User: The target is a STAS domain-containing protein from Leptospira.

Target sequence: MVVSFDEVAFEELKSVLALVFYQFNLHVKINLSRVKILPLPVAMKLLSFGFDLRLKSRTLVIEGASVSFKKLIRFYRMDRAILIL

Starting nanobody, numbered sequentially: QVQLQESGGGLVQAGGSLRLSCAASGSTIRNNIAGWYRQAPGKQREFVAISLGDLGYYAGSVKGRFTISRDNAKNTVYLQMNSLEPEDTAVYYCNVRIGEGRYWGQGTQVTVSA

Model: All structures and binding effects here are computed estimates, untested by experiment.

User: The first step is I50V with L55S, in the binder's CDR2. Ile50 rests against target Ser15, Val16 and Leu19, and Leu55 against target Tyr22. Would this variant be preferred over the starting design?

Model: Yes, it is predicted to bind better and becomes the parent. Val50 keeps the same helix contacts, while Ser55 trades Tyr22 for a hydrogen bond to target Gln23. That polar pairing may help, though neither replacement is tested alone.

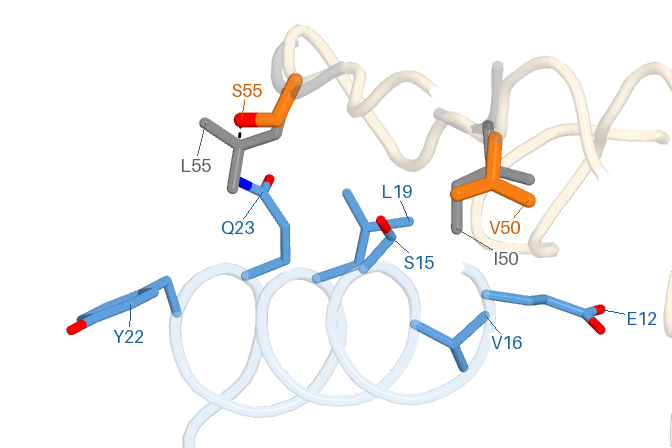
I50V and L55S, with old side chains gray, new ones orange, and target residues including Leu19, Tyr22 and Gln23 blue. Each close-up shows one of several predicted models, with close polar atoms joined by dashes; the discussion ignores those that don't recur across predictions.

User: Binder Gly56 grazes target Leu19. In CDR3, Arg97 touches target Val3, hydrogen-bonds to Ser4's backbone and forms a salt bridge with Glu12. With G56Y and R97W, would the complex be more or less stable?

Model: Far less stable, by prediction. No reliable pose emerges. Tryptophan cannot supply arginine's positive charge, which may contribute.

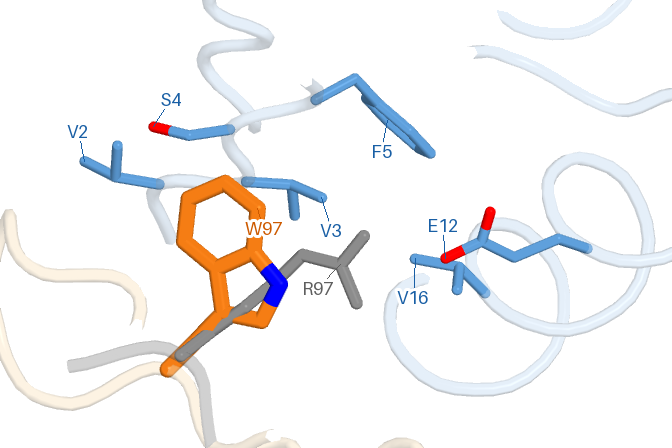
R97W overlaid on the parent's pose, near target Val3, Ser4 and Glu12.

User: Binder Asn32, in CDR1, has no consistent target contact. Good or bad for binding: N32K together with R97W?

Model: Bad, as modeled. Lys32 finds no lasting partner. Trp97 keeps target Val3 and Ser4 but loses the Glu12 salt bridge, and binder Glu100 gains packing against target Val2 but loses hydrogen bonds to Ser4 and Asn31. The polar losses probably dominate.

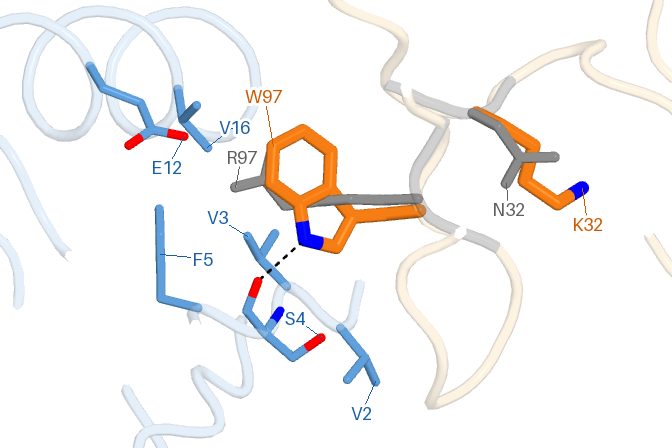
R97W and N32K, with target Val2, Ser4 and Glu12.

User: Binder Tyr57, in CDR2, covers target Ser15, Ala18 and Leu19. What's the binding verdict on Y57I plus R97P?

Model: Unfavorable: much weaker predicted binding, with no dependable placement. Isoleucine may cover the helix less well, while proline removes the charge and could distort CDR3.

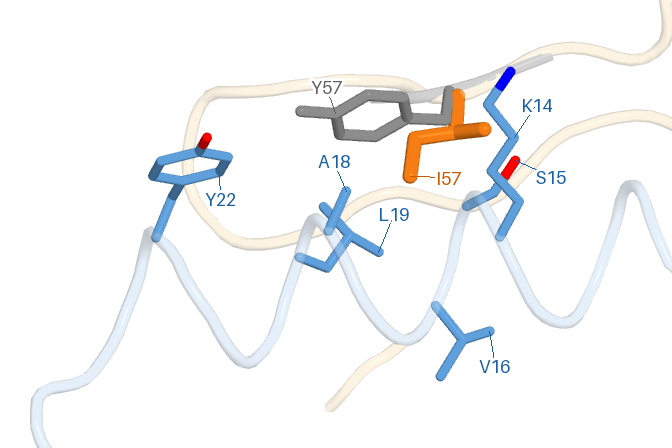
Y57I overlaid on the parent's pose, near target Ser15, Ala18 and Leu19.

User: Binder Val50 sits against target Ser15, Val16 and Leu19, and its neighbor Ser51 brushes Leu19. Suppose V50T and S51G are introduced. What happens to binding?

Model: It is expected to weaken. Thr50 hydrogen-bonds to target Ser15 but gives up valine's packing, and binder Phe47 loses Ser15. A hydroxyl may suit this largely nonpolar patch poorly. Gly51 still skims Leu19 but could loosen CDR2.

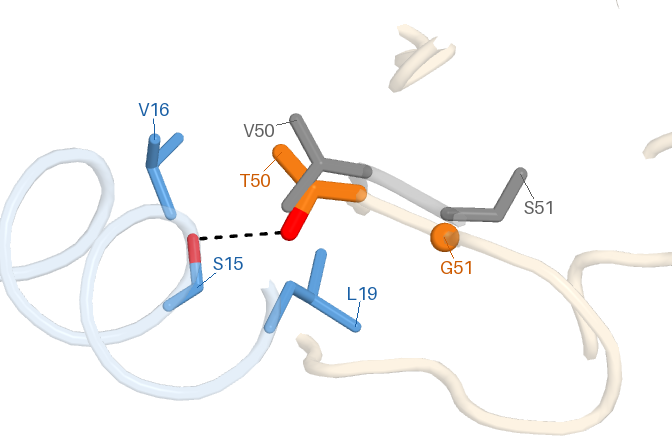
V50T and S51G beside target Ser15, Val16 and Leu19.

User: Binder Ala59 and Gly99 lightly touch target Glu11 and Val2, respectively. Tell me if A59H with G99M compromises binding.

Model: Yes, predicted binding is severely compromised, and the pose is uncertain. Such faint original contacts don't explain the loss.

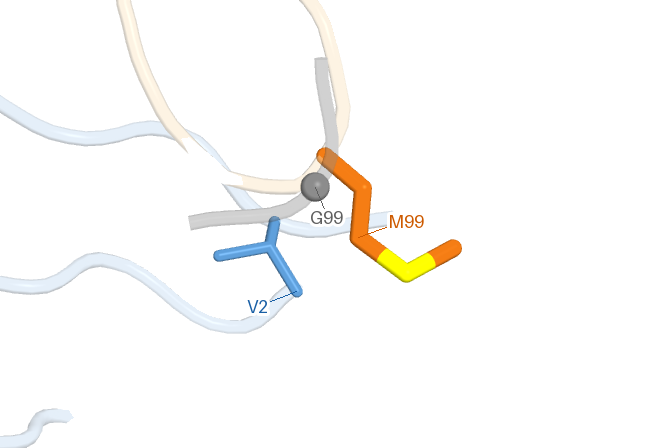
G99M beside target Val2.

User: Binder Leu52 lies against target Leu19, Gln23 and Phe24, while Ser51 just reaches Leu19. Would the S51R, L52I variant be preferred over the parent?

Model: No, the parent is predicted to bind far better. The variant has no clear docking position. A long charged residue beside a beta-branched one might reshape CDR2.

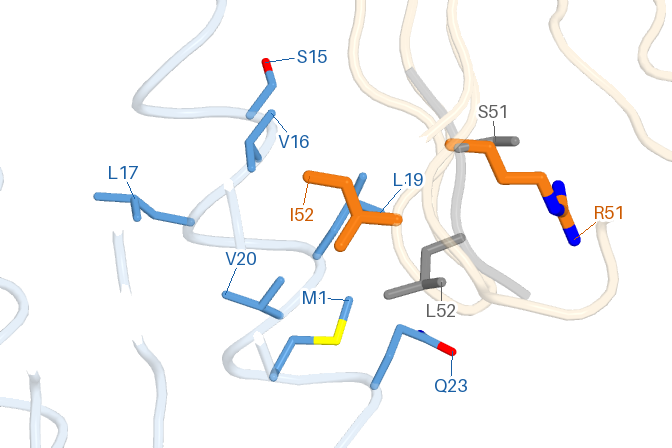
L52I and S51R overlaid on the parent's pose, near target Leu19 and Gln23.

User: Binder Ser51 and Tyr57 both meet target Leu19, the serine only faintly. With S51D and Y57F, would the complex be more or less stable?

Model: Much less stable in the prediction, with no trustworthy pose. Either the added charge or the missing tyrosine hydroxyl could be responsible.

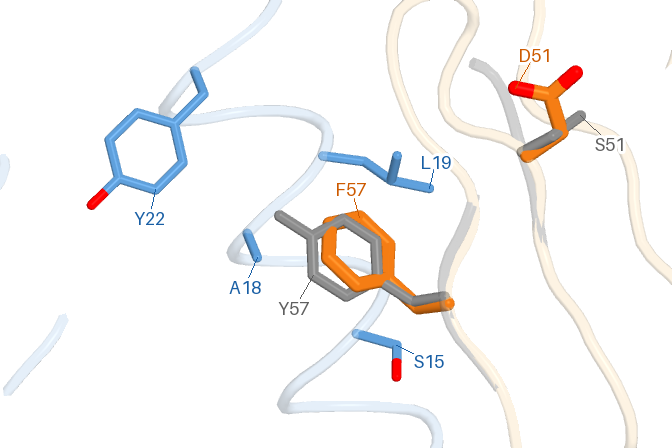
Y57F and S51D overlaid on the parent's pose, near target Ala18 and Leu19.

User: Good or bad for binding: S51Q and L52V, again at the binder positions beside target Leu19?

Model: Very bad, as computed. The binder's placement is unresolved. Losing Ser51 is a recurring suspect, perhaps because it supports the loop's shape.

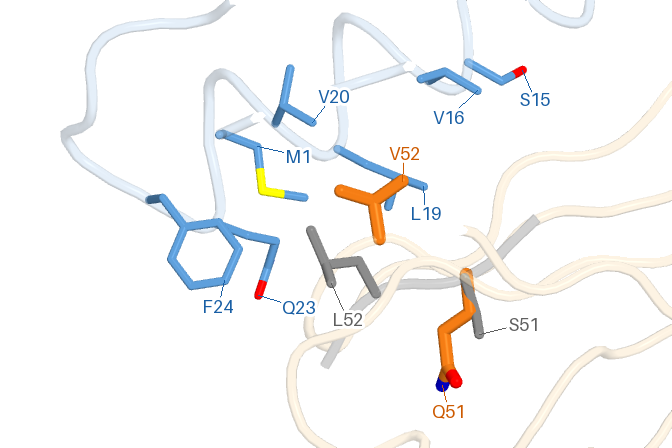
L52V and S51Q overlaid on the parent's pose, near target Leu19 and Phe24.

User: Binder Asn31, in CDR1, shares target Phe24 with Leu52. What's the verdict on N31G plus L52M?

Model: Unfavorable: far weaker modeled binding, without a convincing pose. Glycine's backbone freedom and methionine's flexibility may loosen the fit around Phe24.

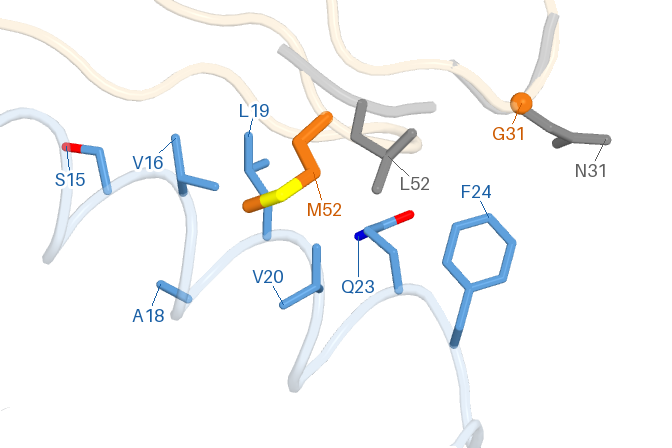
L52M and N31G overlaid on the parent's pose, near target Gln23 and Phe24.

User: Suppose those same neighbors of target Phe24 receive N31I and L52I. What happens?

Model: Binding is predicted to weaken sharply, and no new contacts can be trusted. Both side chains are hydrophobic, so that property alone seems insufficient here.

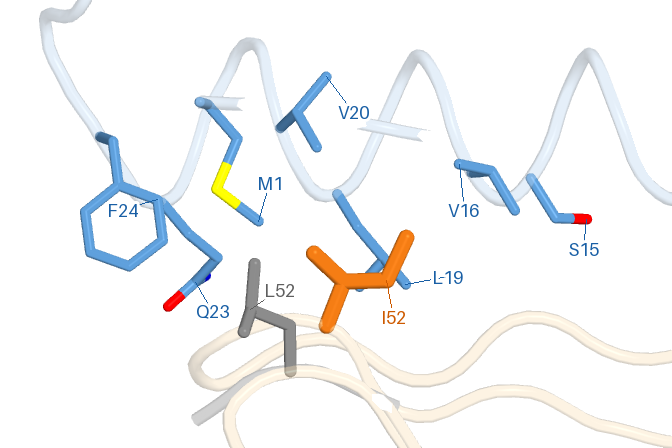
L52I overlaid on the parent's pose, near target Leu19 and Phe24.

User: Binder Leu52 contacts target Gln23, which Gly53 only grazes. Tell me if L52Y with G53N compromises binding.

Model: Yes, by prediction. Tyr52 retains leucine's partners, while Asn53 has no steady one. Binder Ile33 and Glu100 gain packing, but Arg97 loses target Val3. The added bulk may shift how the binder sits.

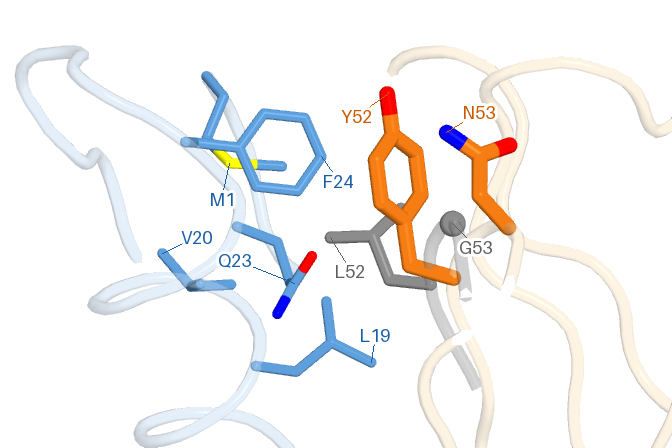
L52Y and G53N beside target Leu19, Gln23 and Phe24.

User: Binder Tyr58 skims target Ser15, and Leu52 spans target Leu19, Gln23 and Phe24. Would the L52A, Y58A variant be preferred over the parent?

Model: Yes, it is predicted to bind better and becomes the new parent. Ala52 keeps Leu19 and Phe24, Ala58 brushes target Glu11, and binder Asp54 gains a backbone hydrogen bond to Gln23. Less bulk may let CDR2 settle against the helix, but this step cannot separate the two replacements.

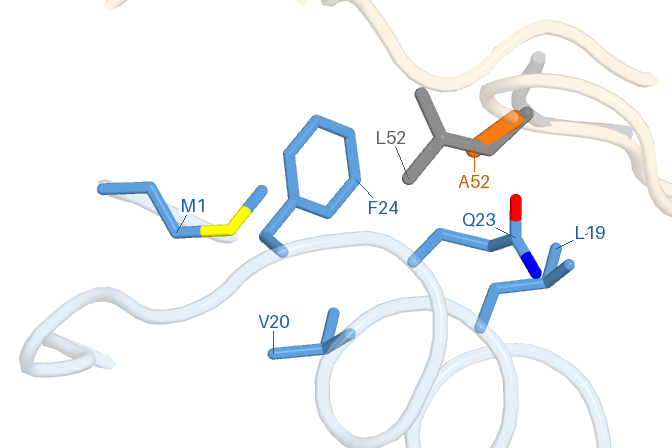
L52A beside target Leu19, Gln23 and Phe24.

User: Binder Asn31 now only grazes target Phe24, while Arg97 still holds target Val3, Ser4 and Glu12. With N31P and R97Y, would the complex be more or less stable?

Model: Far less stable, as modeled, with no settled pose. Losing the Glu12 salt bridge is again a plausible cause, and proline may also strain CDR1.

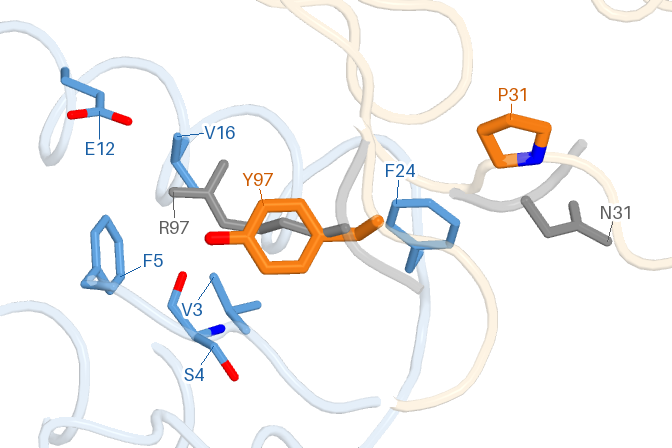
R97Y and N31P overlaid on the parent's pose, with target Glu12 and Phe24.

User: Binder Ile33 leans on target Met1, and Ser51 still brushes target Leu19. Good or bad for binding: I33L with S51E?

Model: Bad, in the prediction. Leu33 keeps Met1 and adds Leu19, which Glu51 hardly touches. Target Gln23 gains contact with binder Ala52 but loses Asp54's backbone hydrogen bond and Ser55's packing, suggesting an unhelpful CDR2 rearrangement.

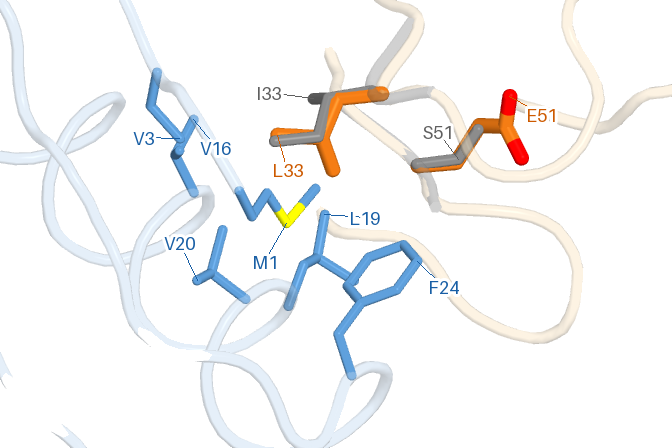
I33L and S51E beside target Met1 and Leu19.

User: Binder Val50 covers target Ser15, Val16 and Leu19. In CDR3, Arg102 touches target Ser4 and forms salt bridges with Asp6 and Glu12. What's the verdict on V50S plus R102Y?

Model: Unfavorable: much weaker predicted binding, with no credible pose. The pair probably sacrifices both nonpolar packing and charge pairing.

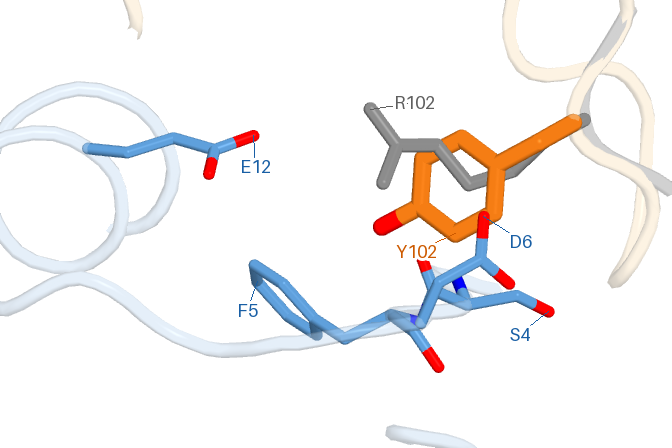
R102Y overlaid on the parent's pose, near target Ser4, Asp6 and Glu12.

User: Which design comes out best, and what does this target want?

Model: The design carrying I50V, L52A, L55S and Y58A, which is predicted to bind far better than the start, with a confidently modeled interface.

Final sequence: QVQLQESGGGLVQAGGSLRLSCAASGSTIRNNIAGWYRQAPGKQREFVAVSAGDSGYAAGSVKGRFTISRDNAKNTVYLQMNSLEPEDTAVYYCNVRIGEGRYWGQGTQVTVSA

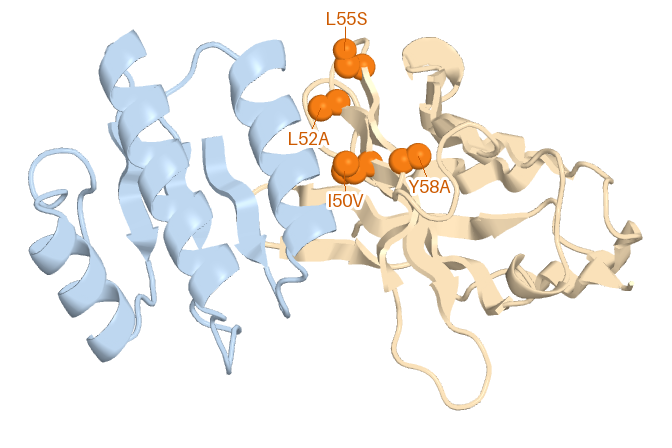
The final complex, with the target pale blue, the binder pale orange and the changed side chains as orange spheres.

The predictions favor arginines at binder positions 97 and 102, pairing with target Glu12 and, for Arg102, Asp6. Binder Glu100 complements target Lys29 and hydrogen-bonds to Ser4 and Asn31. Framework Tyr37, Phe47 and Gly60 hold the target's Glu11 and Glu12 region, although these, like Glu100, are never varied.

Along the target helix, they favor compact, nonpolar Val50, small Ala52 and aromatic Tyr57 around target Leu19, with polar Asp54 and Ser55 hydrogen-bonding to target Gln23. Nearby, hydrophobic Ile33 covers target Met1.

They disfavor removing either arginine, making binder position 50 polar, or replacing Ser51 or Asn31, despite their light contacts. Every step pairs two replacements, so these preferences for single positions remain inferences.